The surface this nanobody covers is a patch where two helices lie beside a β-strand, mixing exposed backbone with nonpolar and charged side chains. It belongs to our target, a DUF3168 domain-containing protein from Aeromonas.

Target sequence: MIEAAIIKTIKTCYSNAYLGFLPEGTSNGVVVSVLSTRALPLLKRTELRRRDAIINLKIFGASVIEAKDIQHKLMRLFDGVKIDVDARGYRYEMVINVVNANDMFLGTDKFSQLDISVIYYEYPII

Starting nanobody: QVQLVETGGGLVQAGGSLRLSCAASGRTSDVLSYAWFRQAPGTEREFVALINIYGTTKYADSVKGRFVISRDNDKNMAYLQMNSLKSEDTAIYYCGAAKRLILRPEISPSQFDYWGQGTQVTVSS

Predicted starting complex, target first:
């Protein structure tokens, strides 16, 4: 699943990355969620399907400054970057762009966030 | 377009040290990863070491603890410090550069977009 590839990539520069929600007893980290996915049939690529995903990253830090620092690291990690990674028995070849960055520091949950566009191919590892 | 030139090869006695350099020129801002590969006569080209733009390194088991890869982003240079050299380290050493971040365990030549012409390293007993 594409979320596993994104989590593994985040862990190259920030270890606390999680799927869907923060684990019990954890207050800080990056939460990875898929907002949308699409598999598009391509002419002349019947064995290989290109997939598009929009992925949300919610960034919970110990402070506003820490959350923003992590956000900027992840922007550099992802924006305009090609990434090869293996995750959970699949090989991913990804092209990633940052398509939105904002903050939510009002209210009870305080975080910064990114939305990334991921264009990728997913191959089973034989 | 990126051009790579290796220097620093030569003849060295077993147990000795050698430092290889890889100078990159052209559109070097596109380079996310540097790697060293080597090829001995009668063998296939094998992975030696990789360093990415974030400083993460990988090494082949045969060189781990003896070789150190590094990079200088301001000078567009990659380096391979080779210590405790053995006769089995004798090979042509190639610098490769990739326009991608490589995070999988297996590193293959097909992941690299640019190559130098190689520099000979010979370790004598």
């Amino acid at each position: 699943m594409i979320e596993a590839a994104i989590i593994k990539t985040i862990k190259t520069c920030y270890s606390n990355a999680y799927l869907g929600f923060l684990p019990e007893g954890t207050s800080n980290g990056v939460v990875v969620s898929v907002l949308s996915t699409r598999a598009l049939p391509l002419l002349k690529r019947t064995e290989l399907r290109r997939r598009d995903a929009i992925i949300n990253l919610k960034i919970f830090g110990a402070s506003v400054i820490e959350a923003k620092d992590i956000q900027h690291k992840l922007m550099r990690l992802f924006d305009g970057v090609k990434i090869d990674v293996d995750a959970r028995g699949y090989r991913y070849e990804m092209v990633i762009n940052v398509v939105n960055a904002n903050d939510m520091f009002l209210g009870t949950d305080k975080f910064s966030q990114l939305d990334i566009s991921v264009i990728y191919y997913e191959y089973p590892i034989i | 377009q990126v051009q790579l030139v290796e220097t620093g090869g030569g003849l060295v006695q077993a147990g000795g040290s050698l430092r290889l350099s890889c100078a990159a020129s052209g559109r070097t801002s596109d380079v996310l990863s540097y790697a060293w590969f080597r090829q001995a006569p009668g063998t296939e080209r094998e992975f030696v070491a990789l360093i990415n733009i974030y400083g993460t390194t990988k090494y082949a088991d045969s060189v781990k603890g003896r070789f150190v890869i590094s990079r200088d982003n301001d000078k567009n240079m990659a380096y391979l410090q080779m210590n405790s050299l053995k006769s089995e380290d004798t090979a042509i050493y190639y610098c490769g550069a990739a326009k991608r971040l490589i995070l999988r365990p297996e590193i293959s030549p097909s992941q690299f977009d640019y190559w130098g012409q190689g520099t000979q390293v010979t370790v004598s007993s």

Every structure and outcome here is computed, and none has been confirmed by experiment. Residues are numbered sequentially along each chain, without an antibody numbering scheme.

At the start, the binder's CDR3 loop runs along the target strand, with L101 and L103 making backbone hydrogen bonds to it. Binder R100 forms a salt bridge with target D84, and binder R104 lies against target D86 and R91. From CDR2, Y54 reaches the target helix at R76 and L77. Each trial makes one or more substitutions in the parent, the best binder design so far, and is compared with it.

Problem: Does L101A make the predicted association with the target less stable?

Solution: Yes, the modelled association becomes less stable. In the parent, L101 hydrogen-bonds through its backbone to target K82 and D84 and rests against target I83. With alanine, the binder cannot be placed reliably. A lone methyl group probably covers too little of this nonpolar spot.

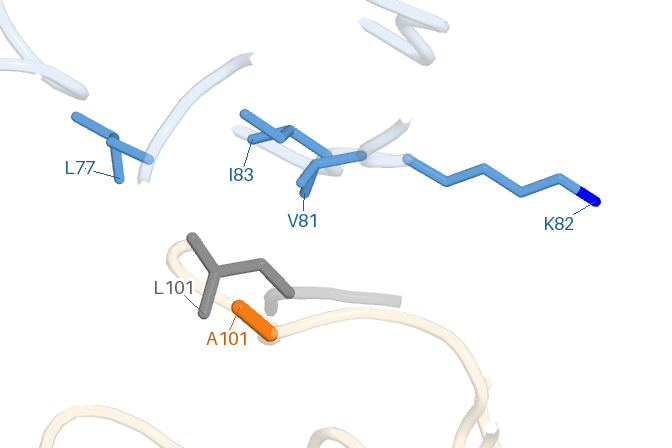
L101A laid onto the parent's pose, with the old side chain gray, the new one orange, and target L77, V81, K82 and I83 blue. Dashes in these pictures mark polar contacts in a single prediction; only those that persist from model to model count as bonds in the text.

Problem: Might P105D make this a weaker binder in the prediction?

Solution: Not weaker; it is predicted to be far stronger, and it becomes the parent. The CDR3 proline only grazed target D86. Aspartate settles against D86, makes a backbone hydrogen bond to it and forms a salt bridge with target K8. Unlike proline, it has both a backbone NH and a charge, which plausibly outweigh the cost of bringing two acids together.

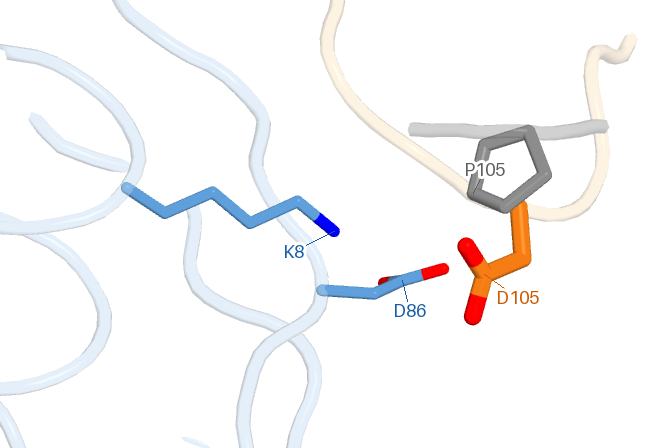
P105D with target K8 and D86.

Problem: If we make L101N, do we lose predicted affinity?

Solution: Yes, computed affinity falls. Asparagine keeps the backbone bonds to target K82 and D84 and still touches I83. Elsewhere, binder Y54 and R100 gain contacts, while binder L103 loses target T9 and binder R104 loses target V85. A polar amide is probably a poor substitute for leucine beside an isoleucine, despite its similar size.

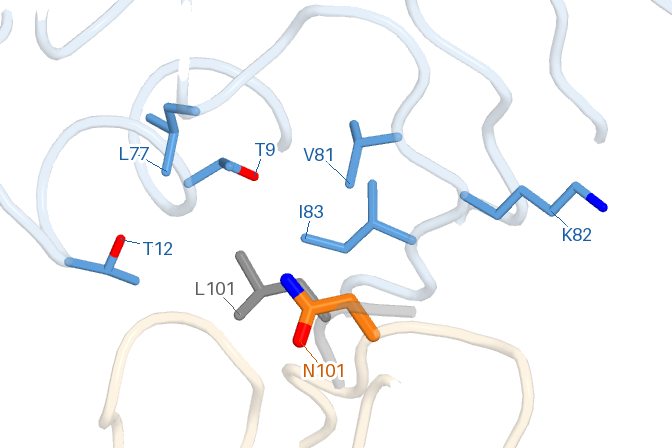
L101N among target T9, T12, L77, V81, K82 and I83.

Problem: True or false: the I102V variant is predicted to bind less tightly than the parent.

Solution: True, its modelled binding is less tight. Isoleucine and valine alike only brush target D84 from this CDR3 position, so the contacts do not explain the loss.

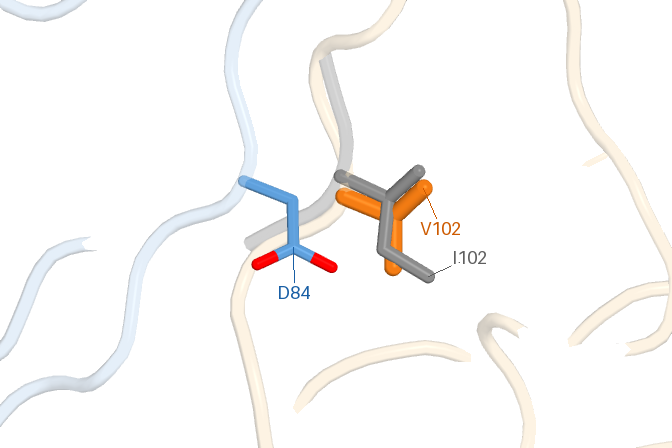
I102V beside target D84.

Problem: Where does L103V stand relative to the parent in predicted binding?

Solution: Behind it. Binder L103 sits against target T9, T12 and V85 while its backbone pairs with target D84 and D86. Valine keeps that pairing but trades T9 for K8 on the target helix. Its shorter, β-branched side chain may fill the space between helix and strand less well.

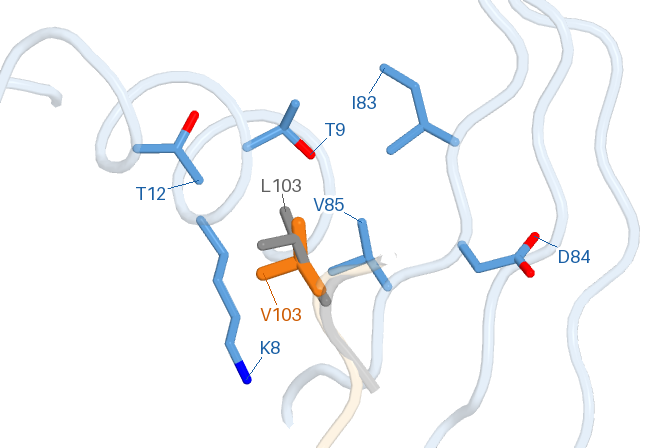
L103V with target K8, T9, T12, I83, D84 and V85.

Problem: Is S108P expected to make the binder stick better?

Solution: Yes, predicted binding improves, and S108P is carried forward. Neither residue at this CDR3 position makes a lasting contact with the target. Binder R104 even loses its salt bridges to target D84 and E93 and its contact with target V85, so the contacts do not account for the gain. Proline may stiffen the loop in a useful shape.

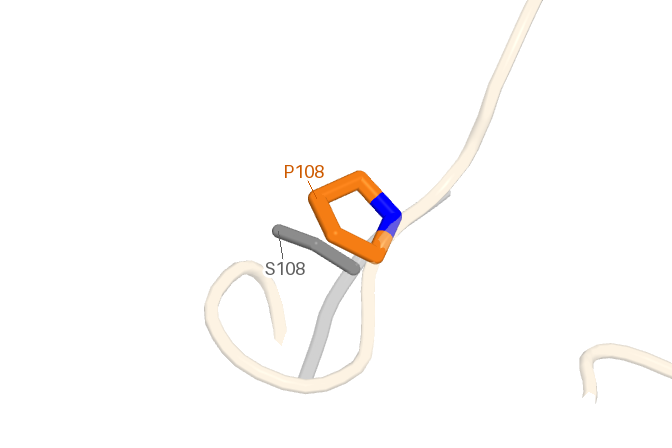
S108P, with no target residue near enough to draw.

Problem: Does E106I destabilize the modelled complex?

Solution: No, predicted stability is about the same, and the parent stays. Both side chains merely skim target D86. Binder R104 gains a salt bridge to that aspartate, and binder R100 is no longer close to the positive charge of target K82, with no net benefit. This peripheral CDR3 position seems to accept quite different chemistry.

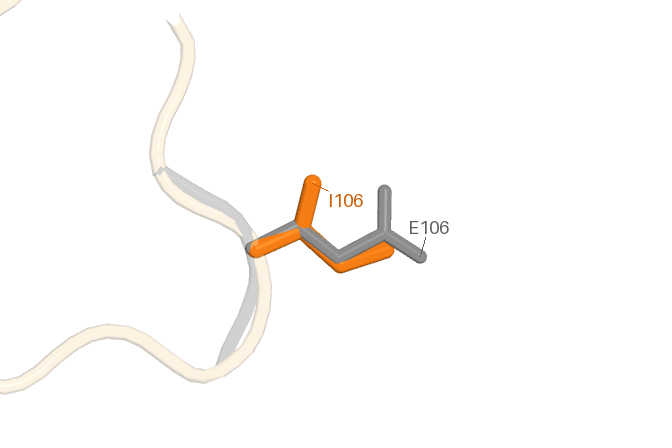
E106I, with no target residue close enough to show.

Problem: Could you tell me whether L103R gives a weaker binder in the model?

Solution: Yes, it is predicted to be far weaker. Leucine lay against target T9, T12 and V85, whereas the arginine variant has no dependable pose from which to read contacts. A long, charged side chain is probably hard to fit where a compact hydrocarbon sat.

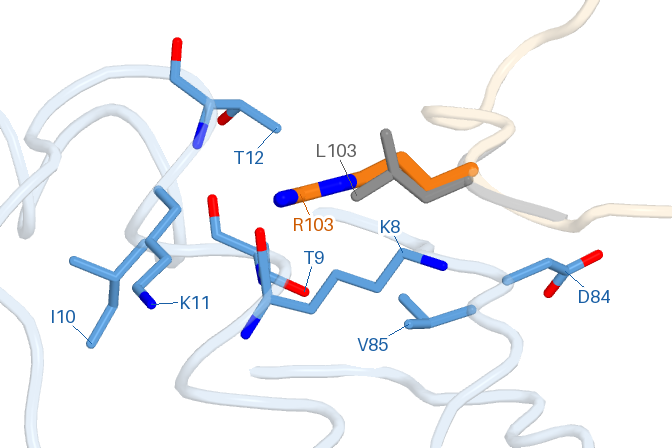
L103R laid onto the parent's pose, near target K8, T9, T12, D84 and V85.

Problem: If we make K99Y+L101D, does computed affinity drop?

Solution: Yes, predicted affinity falls a long way. At CDR3 position 99, tyrosine hardly meets target K82, just like the lysine before it. Binder D101 keeps the backbone bonds but puts a carboxylate against target I83, and new helix contacts from binder Y54 and T56 do not compensate. That charge is the likelier culprit, though the two substitutions are not tested separately.

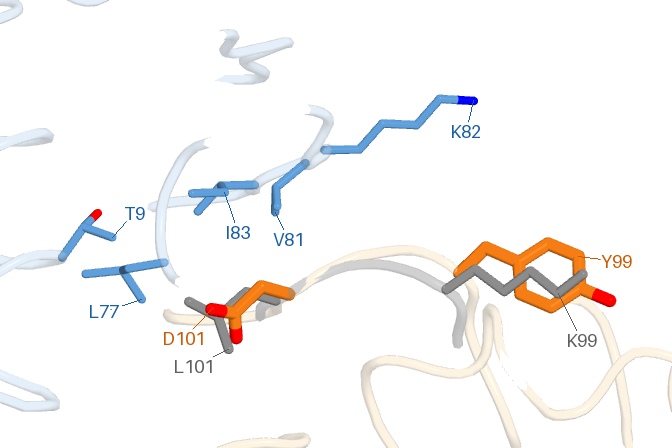
K99Y+L101D with target T9, L77, V81, K82 and I83.

Problem: True or false: R104H loosens predicted binding relative to the parent.

Solution: True, and the computed loss is large. Arginine lies across target D84, D86 and R91. Histidine keeps those neighbors and adds hydrogen bonds to D86 and R91, while binder Q111 loses its hydrogen bond to target D84. Histidine is mostly neutral, so a positive charge near the two aspartates may matter more than the added bonds.

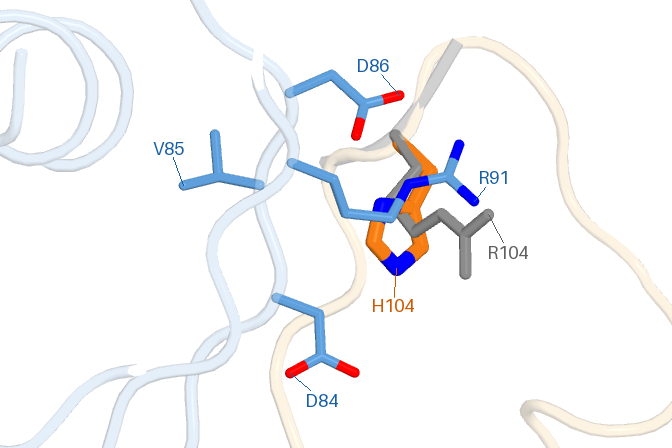
R104H against target D84, V85, D86 and R91.

Problem: How does L101G compare with the parent in modelled binding?

Solution: It falls behind. Glycine preserves the backbone bonds to target K82 and D84 but has no side chain to lay on I83. Binder L103 picks up a contact with target K8, which does not make up the difference. Backbone pairing appears to be only part of what position 101 contributes.

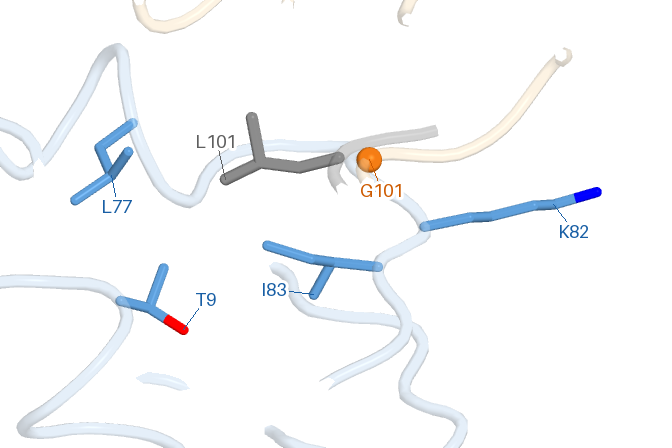
L101G near target T9, L77, K82 and I83.

Problem: Does L103F help the binder hold the target in the prediction?

Solution: No, predicted binding gets worse. Phenylalanine retains the strand pairing and the contacts with target T12 and V85. It gains target I83 but gives up T9 and a backbone hydrogen bond to K8. Although binder Y54 and L101 also add contacts, the flat ring seems to fit beside the helix less well than leucine.

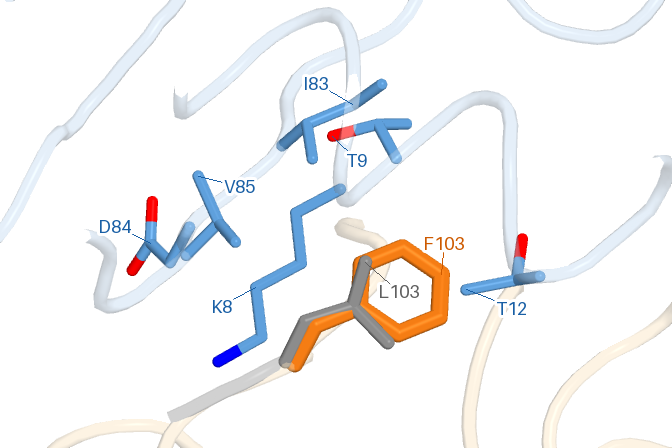
L103F among target K8, T9, T12, I83, D84 and V85.

Problem: Does I53T+Q111L make the computed association less stable?

Solution: No, it is predicted to become more stable, and both substitutions join the parent. Position 53, in CDR2, has no persistent target contact before or after. In CDR3, Q111 hydrogen-bonded to target D84, which leucine scarcely reaches, and binder R104 regains its contact with target V85. The loops may settle differently, but neither substitution can be credited alone.

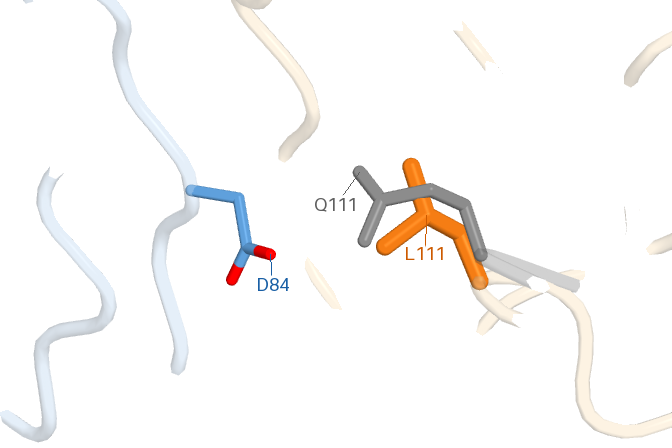
Q111L beside target D84.

Problem: Would L101R be expected to weaken the binder?

Solution: Yes, it gives a weaker binder in the model. Arginine keeps leucine's contacts, reaches target L77 and V81, and hydrogen-bonds to target T12. Meanwhile binder L103 gains target K8 and binder R104 loses target V85. The extra reach probably fails to repay the cost of drawing a charge out of water into largely nonpolar surroundings.

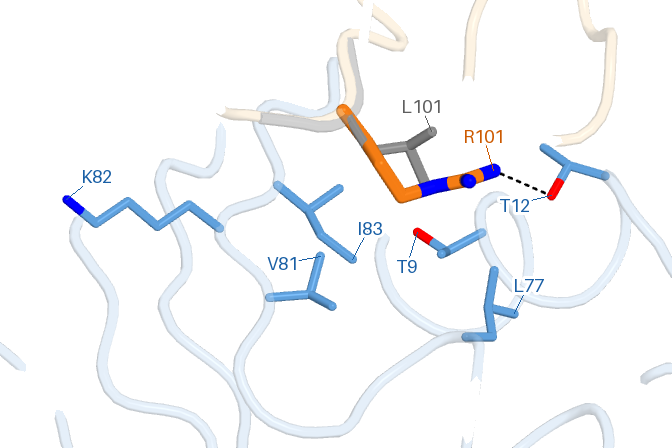
L101R with target T9, T12, L77, V81, K82 and I83.

Problem: If we introduce L32F+L103W, do we give up modelled affinity?

Solution: Yes, predicted affinity drops sharply. In CDR1, F32 rests on target V81, which leucine only grazed. Binder W103 exchanges target T9 for K8, binder T56 gains contacts with target T12, and binder D105 no longer nestles against target D86. An oversized ring at 103 would fit the earlier results there, but F32 may share the blame.

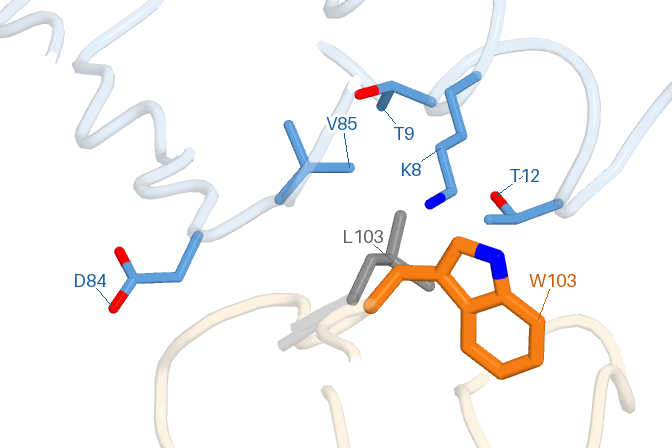
L103W with target K8, T9, T12, D84 and V85.

Problem: True or false: K99R is expected to bind less tightly than the parent.

Solution: False; predicted binding is roughly equal, and the parent is kept. Lysine and arginine both make only glancing contact with target K82. Keeping the same charge at the rim of the interface apparently changes little.

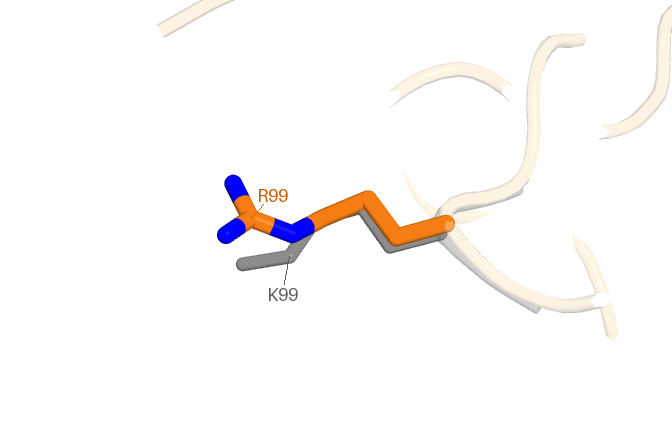
K99R, with no target residue within drawing distance.

Problem: Where does R104W land against the parent in computed binding?

Solution: Far behind. Tryptophan keeps arginine's contacts with target D84, V85, D86 and R91, adds target E93, and hydrogen-bonds to the backbone of target Y92. As with histidine, added contacts accompany a poorer result, which suggests that this mostly acidic patch prefers a flexible, positive side chain to a ring.

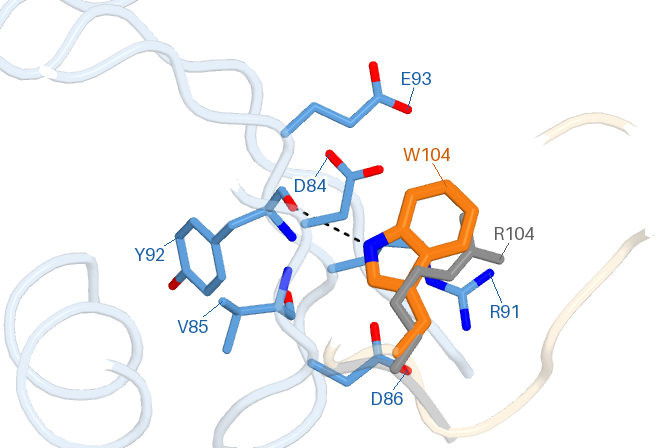
R104W against target D84, V85, D86, R91, Y92 and E93.

Problem: Is R100F+L101Y predicted to make the binder stick better?

Solution: No, modelled binding is far worse. In the parent, R100 lies along target K82 and forms a salt bridge with target D84, while L101 covers target I83. The variant has no trustworthy placement. Phenylalanine cannot form that salt bridge and tyrosine may crowd the leucine's site, but their effects cannot be separated.

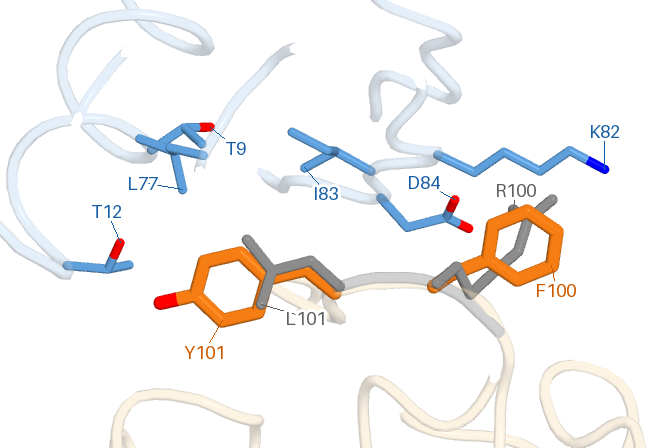
R100F+L101Y laid onto the parent's pose, with target T9, T12, L77, K82, I83 and D84.

The best design overall carries I53T+P105D+S108P+Q111L. It is predicted to bind far better than the starting nanobody, and its interface is modelled with confidence.

Final sequence: QVQLVETGGGLVQAGGSLRLSCAASGRTSDVLSYAWFRQAPGTEREFVALINTYGTTKYADSVKGRFVISRDNDKNMAYLQMNSLKSEDTAIYYCGAAKRLILRDEIPPSLFDYWGQGTQVTVSS

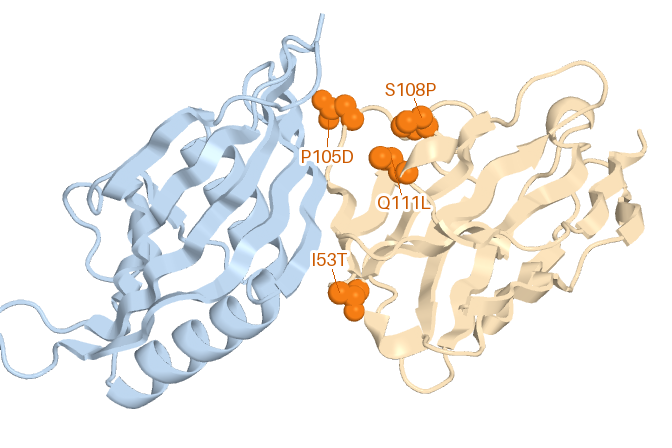
The whole final complex, with the target pale blue, the binder pale orange and the side chains that differ from the start as orange spheres.

Against this target, the predictions favor a CDR3 that pairs its backbone with target K82, D84 and D86 and presents leucines at binder positions 101 and 103. The first covers target I83, and the second fits against target T9, T12 and V85. Every variant replacing either one fares worse, even when the backbone pairing survives.

Around that core, they favor arginine at binder 104, over the acidic part of the strand, and aspartate in place of proline at 105. In the final model D105 keeps its backbone bond to target D86 but not its salt bridge to target K8, so the backbone may be the more lasting benefit. Binder R100 pairs with target D84, and binder Y54 covers target T12, C13 and L77, though neither is tested alone. Binder P108 and the T53 and L111 pair help with little direct contact.

The predictions argue against shrinking the two leucines, replacing them with polar, charged or aromatic residues, or putting a ring at 104. Several of those variants gain contacts and still lose ground, so matching the shape and chemistry of each site appears to count for more than touching more of the target.